Designing a minibinder against the FMN reductase RutF

The target is the FMN reductase (NADH) RutF from Roseobacteraceae.

Target sequence: MPSEEITMTDSQTFVEGMSRLAAGVSLVTTIGEDGAPLGMLATAVTSVSADPPTLLVCVNQSATMHADLIRSGTFCVNVLGEANAEIARRFSSGADRAARFATGDWRRVGREAPVLADSLVSFNCRIETTVPGGTHTVVIGRVVDLATPPVTGGPLVYFGRGYLHG

Starting binder sequence: SKDEAEAKLTLKKLQILIAIIENMLNDEKLKKFMEDNGMKGIYEEARKQLDEAKKVAEEGDKEKMKEYLKVLVEILEALVYIRNAMYASQ

Computed backbone of the complex, before any changes:
Amino acid sequence: MPSEEITMTDSQTFVEGMSRLAAGVSLVTTIGEDGAPLGMLATAVTSVSADPPTLLVCVNQSATMHADLIRSGTFCVNVLGEANAEIARRFSSGADRAARFATGDWRRVGREAPVLADSLVSFNCRIETTVPGGTHTVVIGRVVDLATPPVTGGPLVYFGRGYLHG
Amino acid sequence: SKDEAEAKLTLKKLQILIAIIENMLNDEKLKKFMEDNGMKGIYEEARKQLDEAKKVAEEGDKEKMKEYLKVLVEILEALVYIRNAMYASQ
């Protein structure tokens, strides 16, 4: 984690972090069995509760990281800003999945989900419950830590939403 | 038994989705946004399915509850997209 400024996420800090999510796209990251970093773009992310701080992500069951996400039980929601456009483009293209993490300011600690250090906000989460549906799984995560870098721009609005499924 | 344990877990998951969806549908800003943007029918269908899911949860039939988990996951995903669109429009 780039900072320990919030080691126990309180509801006010969670609410502020979630306000940065509202209009944008996020990069949801997790870790594979062998320690390899994994990630996908997501727009179906929203808050569930501020106390305890809880969010959800709707994950397509066909997503390549779906099984690893469920297995690892840990993920990070990295809310993207305008400065993160190139990283977003890299994850949206589908090409060269192995190179996706080669650039970008990633914090990687042990077997934890990668954290994008220059995101608008990053929510470190542990899976509390999963609810598989027909084509998607609702992943409900307890926020155990978050990082709020200085705000220097607005949210990334990703215009290529069709190939991101939303 | 294992069948009873599975049904209890299914009920718990269904109740979680019901609570989340109901909270979203009770948001008057979201309701107004949907009405103003031609999605009143979608709102009404979501409310109808939520009401049915509540009846299914009270009955406790495992097969029906599993069916409604799938229905509510789809509804929840749609509502999340719509609410995010509302926020982007502000």
């Amino acid at each position: 984690m780039p900072s320990e400024e919030i080691t126990m996420t309180d509801s006010q800090t969670f609410v502020e972090g979630m306000s940065r999510l509202a209009a944008g796209v996020s990069l949801v990251t997790t870790i594979g069995e062998d320690g390899a970093p994994l990630g996908m773009l997501a727009t179906a992310v929203t808050s569930v509760s501020a106390d305890p701080p809880t969010l959800l992500v709707c994950v397509n069951q066909s997503a390549t990281m779906h099984a690893d996400l469920i297995r690892s039980g840990t993920f990070c929601v990295n809310v993207l800003g305008e400065a993160n456009a190139e990283i977003a483009r890299r994850f949206s293209s589908g090409a060269d999945r192995a190179a996706r993490f080669a650039t970008g300011d990633w914090r990687r600690v042990g077997r934890e989900a990668p954290v994008l250090a220059d995101s608008l906000v990053s929510f470190n989460c542990r899976i509390e419950t999963t609810v598989p549906g027909g084509t998607h799984t609702v992943v409900i995560g307890r926020v155990v830590d978050l990082a709020t870098p200085p705000v220097t721009g607005g949210p990334l609005v990703y215009f290529g939403r069709g190939y991101l499924h939303g | 038994s294992k069948d009873e344990a599975e049904a209890k877990l299914t009920l718990k998951k269904l109740q979680i989705l019901i609570a989340i969806i109901e909270n979203m549908l009770n948001d008057e800003k979201l309701k107004k946004f949907m009405e103003d943007n031609g999605m009143k029918g979608i709102y009404e269908e979501a409310r109808k399915q939520l009401d049915e899911a509540k009846k299914v949860a009270e009955e406790g039939d495992k097969e029906k509850m599993k069916e409604y988990l799938k229905v509510l996951v789809e509804i929840l995903e749609a509502l999340v997209y719509i609410r995010n669109a509302m926020y982007a429009s502000q």

All structures and binding effects described here are inferred by computation, not observed in experiments.

The first mutant, Gln49Lys/Glu77Ile, is expected to reduce affinity relative to the starting binder. Position 49 makes no lasting contact with either side chain. Ile77 still lies against the target's Cys58 and His136 but loses glutamate's hydrogen bond to the histidine, and the binder's Leu69 and Val73 let go of target Val131. These losses may contribute, but neither substitution can be blamed alone.

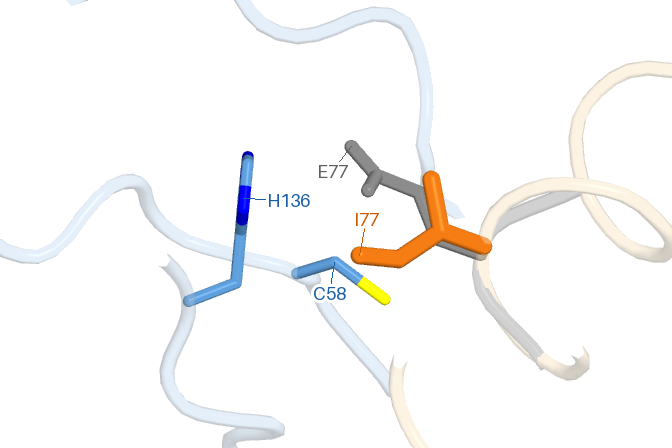
Glu77Ile beside target Cys58 and His136, with the old binder overlaid on the new pose, the old side chain gray, the new one orange and target residues blue. These views use one predicted model apiece and draw its polar contacts as dashes; the description keeps to bonds found in a majority of the models.

Leu69Ile, also made from the starting binder, leaves predicted affinity about the same. Leucine rests on target Val131, whereas isoleucine only grazes Val131, Pro132 and Gly133. Binder Val73 also loses its contact with Val131, so these particular contacts appear dispensable.

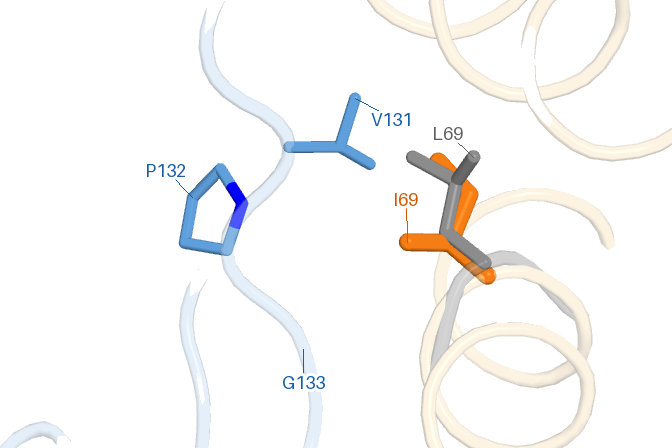
Leu69Ile beside target Val131, Pro132 and Gly133.

With Lys70Arg/Ala88Lys, predicted affinity hardly moves. Arg70 keeps lysine's contact with target Gly133 and extends it to Gly134. Lys88 trades alanine's fit against target Ala23 for glancing contact with Ala23, Val157 and Tyr158. The effects may be small or may cancel, and the starting binder remains the best design so far.

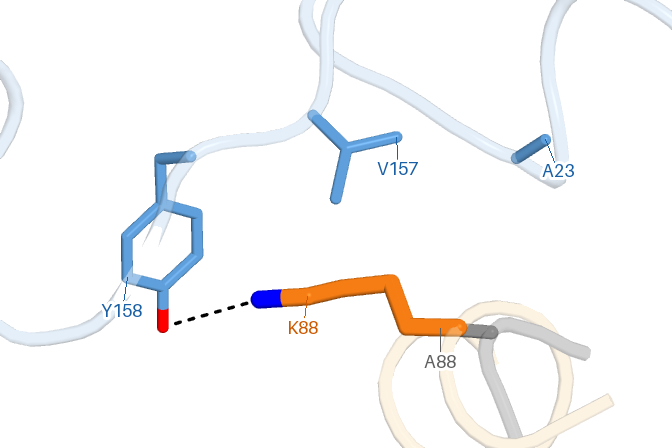
Ala88Lys beside target Ala23, Val157 and Tyr158.

Predicted affinity falls sharply with Leu17Tyr/Tyr81Phe. Beforehand, Leu17 in the binder's first helix sits against target Val131, while Tyr81 in its fourth helix only brushes target Thr43. The mutant cannot be placed reliably on the target. A bulky tyrosine may not fit where leucine does, although this pair does not isolate the cause.

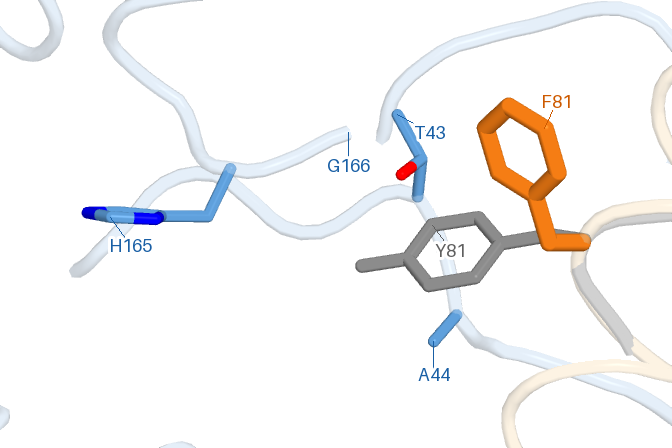
Tyr81Phe overlaid on the earlier design's pose, near target Thr43, Ala44, His165 and Gly166.

Ala19Gly/Lys70Ala is expected to enhance affinity, and it becomes the best design so far, on which the next mutants are built. Position 19 has no stable target contact before or after. Ala70 meets target Gly133 as lysine did, while binder Leu69 and Val73 lose contact with target Val131. A methyl group seems sufficient beside this glycine, but the contacts do not explain the gain or show which substitution supplies it.

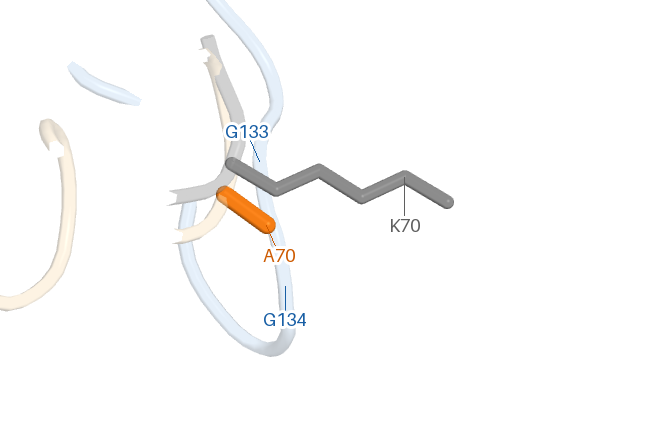
Lys70Ala beside target Gly133 and Gly134.

Val80Thr/Asn84Val brings a large fall in predicted affinity. Thr80 keeps valine's contacts with target Ala44 and Thr46 and adds Val45. Asn84 had been hydrogen bonding to the target backbone at Thr43 and Val45, whereas Val84 simply leans on target Ala23. An amide side chain can satisfy exposed backbone groups at the edge of a strand and a hydrocarbon cannot, which is a plausible cause, though the new hydroxyl at position 80 could also be costly.

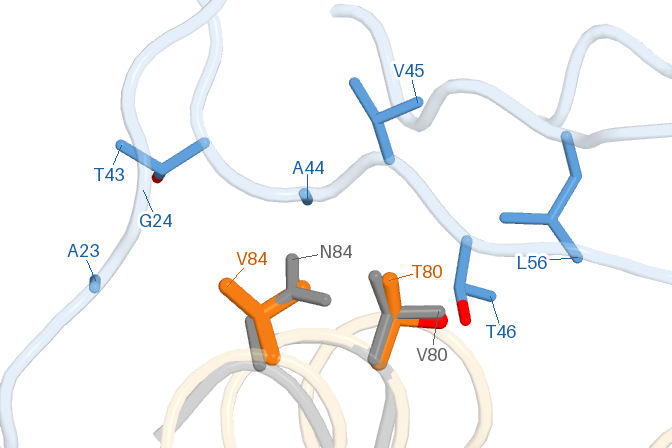
Val80Thr/Asn84Val near target Ala23 and Thr43 through Thr46, with the old binder overlaid on the new pose.

Ile16Leu/Tyr81Ile makes no appreciable difference to predicted affinity and is not kept. Ile16 rests on target Thr129, while Leu16 merely skims Thr129 and Ile140. Tyr81, which in the best design so far lies against target Thr43 and Ala44, gives way to an isoleucine that scarcely reaches Ala44. Binder Arg83 also loses its bond to the backbone of target Ser47. New hydrogen bonds from binder Glu74 to target Thr135, and contact between binder Val80 and target Val45, may compensate.

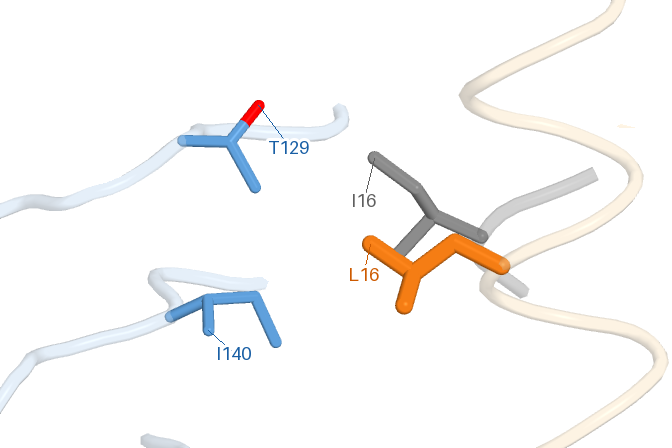
Ile16Leu beside target Thr129 and Ile140.

Ala70His is expected to reduce affinity greatly. Histidine keeps the contact with target Gly133 and adds a hydrogen bond to the backbone of Gly134. Further along the helix, however, binder Val73 loses target His136, and binder Asn84 loses its bond to target Val45. Since lysine and arginine are accommodated here, size alone is an unlikely explanation. The rigid ring may instead shift how the helix sits.

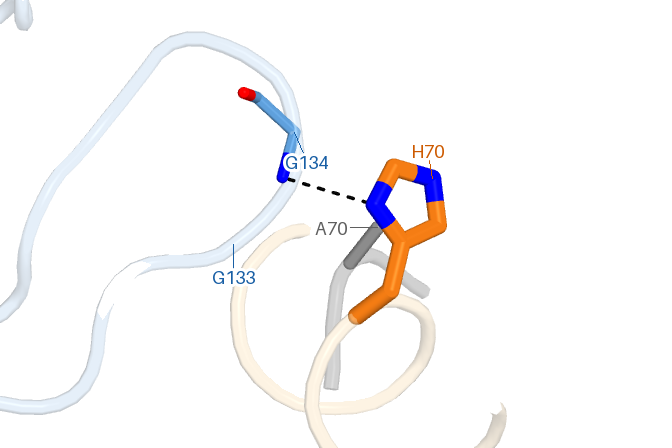
Ala70His beside target Gly133 and Gly134.

With Val73Trp, predicted affinity falls steeply. Valine nestles among target Gly133, His136 and Val138, whereas the tryptophan mutant has no dependable modelled binding arrangement. The space probably cannot hold a large indole ring.

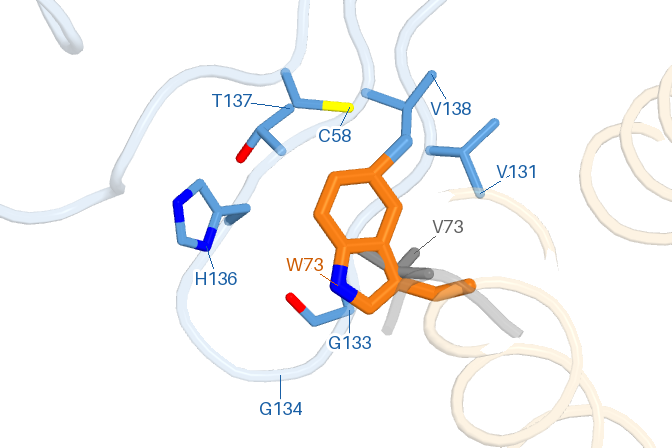
Val73Trp among target residues including Val131, Gly133, His136 and Val138.

Glu77Lys/Arg83Asp is expected to reduce affinity. Despite its reversed charge, Lys77 retains contact with target Cys58 and His136 and a hydrogen bond to the latter. Arg83 had bonded to target Thr46 and the backbone of Ser47, but the short aspartate hardly reaches Thr46, and binder Asn84 loses its bond to target Val45. The thinner polar network is a likely cause, though Lys77 may share responsibility.

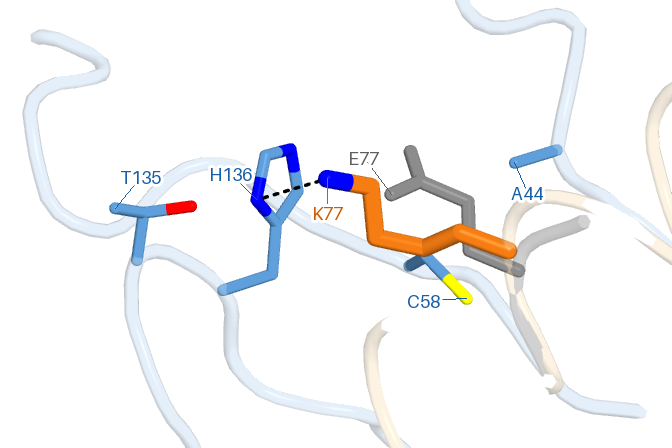
Glu77Lys beside target Ala44, Cys58, Thr135 and His136.

For Ile20Leu/Leu76Trp, the fall in predicted affinity is large. The original residues cover a hydrophobic patch on the target's strands, Ile20 touching Val48 and Leu56, and Leu76 touching Leu56 and Val138. No trustworthy placement emerges for the mutant. Tryptophan may overfill this patch, but altered branching at position 20 could matter too.

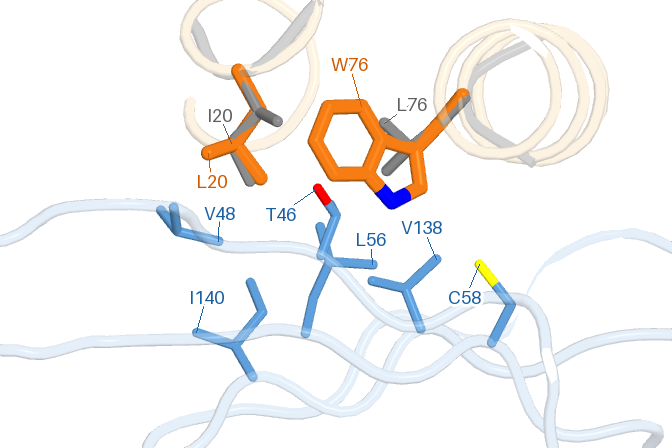
Ile20Leu/Leu76Trp overlaid on the earlier design's pose, near target residues including Val48, Leu56 and Val138.

Val73Ala/Glu77Lys is expected to reduce affinity substantially. Ala73 keeps target Gly133 but no longer reaches His136 or Val138. Lys77 again preserves glutamate's contacts, and binder Glu74 gains a bond to the backbone of target Thr135. Taken with the tryptophan result, this suggests that position 73 needs a side chain near valine's size, although a penalty from lysine cannot be excluded.

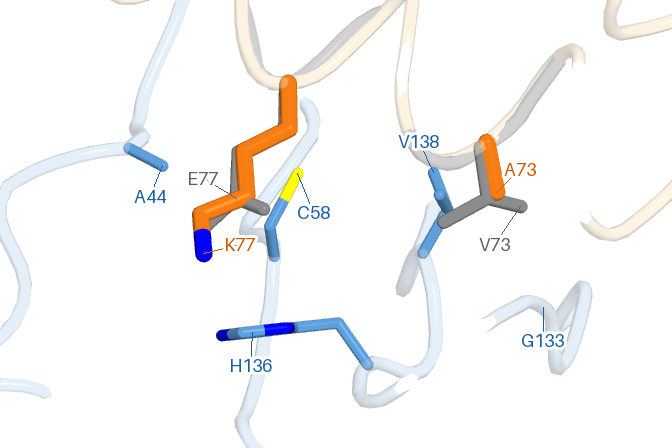
Val73Ala/Glu77Lys near target Cys58, Gly133, His136 and Val138, with the old binder overlaid on the new pose.

Leu17Glu sends predicted affinity far down. The binder adopts a different pose, in which Glu17 has left target Val131 and only brushes Asn60. Burying a carboxylate against valine would cost it its surrounding water without offering a polar partner, which probably explains the shift.

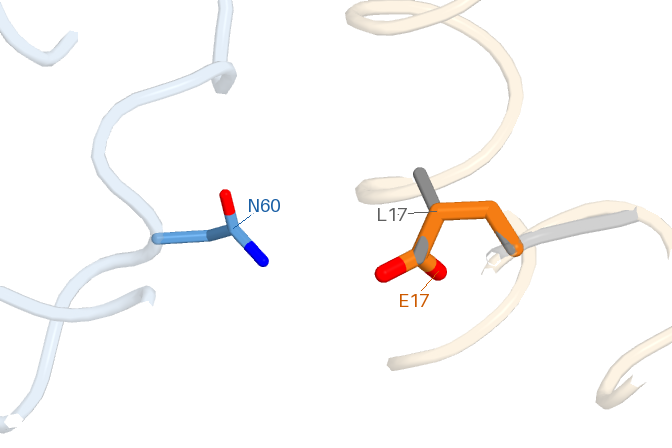
Leu17Glu near target Asn60, with the old binder overlaid on the new pose.

Predicted affinity rises with Tyr81His, and this mutant becomes the best design so far. Histidine lies against target Thr43 and Ala44 just as tyrosine did, and neighbouring binder Val80 gains contact with target Val45. The smaller polar ring may let the helix settle while preserving the packing that isoleucine largely lost.

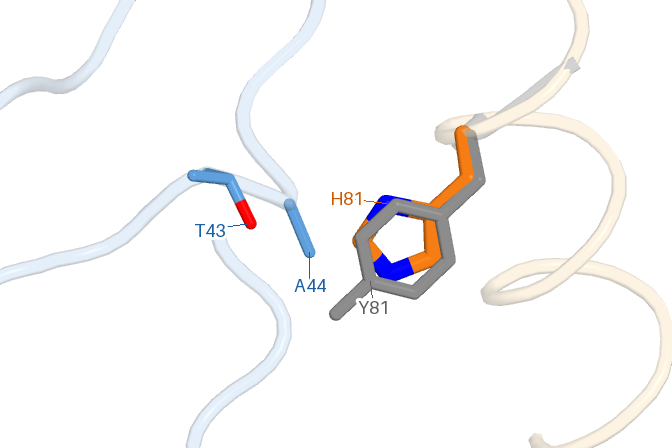
Tyr81His beside target Thr43 and Ala44.

Added to that design, Lys13Asn/Glu77Ile is expected to enhance affinity and is carried forward. Asn13 stays against target Val131 but lacks lysine's bond to the backbone of Thr130. Ile77 keeps target Cys58 and His136 without glutamate's hydrogen bond. Elsewhere, binder Ile16 gains target Val131 and binder His81 bonds to target Thr43, while binder Ala70 and Val73 lose target Gly133 and His136, respectively. The new contacts may outweigh the losses. Because Glu77Ile also appeared in the unfavorable first mutant, either its effect depends on context or its partner substitutions decide the outcomes.

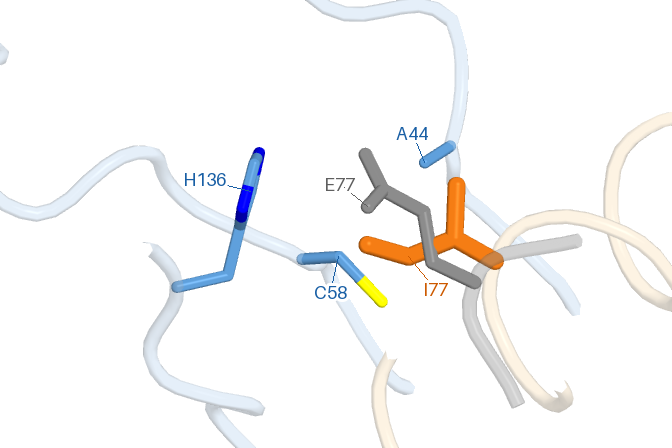
Glu77Ile beside target Ala44, Cys58 and His136.

The best design overall carries Lys13Asn/Ala19Gly/Lys70Ala/Glu77Ile/Tyr81His. Its predicted affinity is far above that of the starting binder, and its interface is modelled with confidence.

Final binder sequence: SKDEAEAKLTLKNLQILIGIIENMLNDEKLKKFMEDNGMKGIYEEARKQLDEAKKVAEEGDKEKMKEYLAVLVEILIALVHIRNAMYASQ

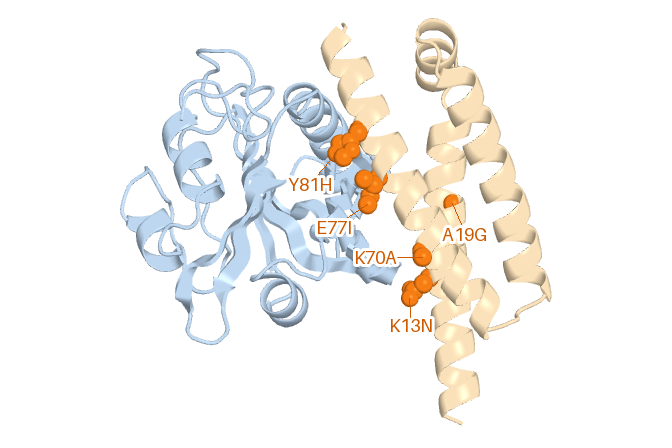
The whole final complex, with the target pale blue, the binder pale orange and side chains that differ from the start as orange spheres.

The predictions favor a binder whose first and fourth helices cover the target's hydrophobic strands with medium-sized aliphatic side chains. Binder Ile16 and Leu17 meet target Val131, binder Ile20 and Leu76 meet target Leu56, and binder Val73 and Leu76 meet target Val138. At position 77, isoleucine can cover target Cys58 and His136 without a hydrogen bond, at least alongside Asn13, and alanine suffices at position 70.

Beside this core, the predictions favor polar side chains that reach the target from Thr43 to Ser47. Around the binder's nonpolar Val80, His81 bonds to Thr43, Arg83 to Thr46 and Ser47, and Asn84 to the backbone of Thr43 and Val45. Single substitutions argue against glutamate at binder position 17, histidine at 70 and tryptophan at 73. Paired substitutions suggest, less directly, avoiding large aromatics at 17 and 76, shrinking Val73, or removing the hydrogen bonds of Arg83 and Asn84.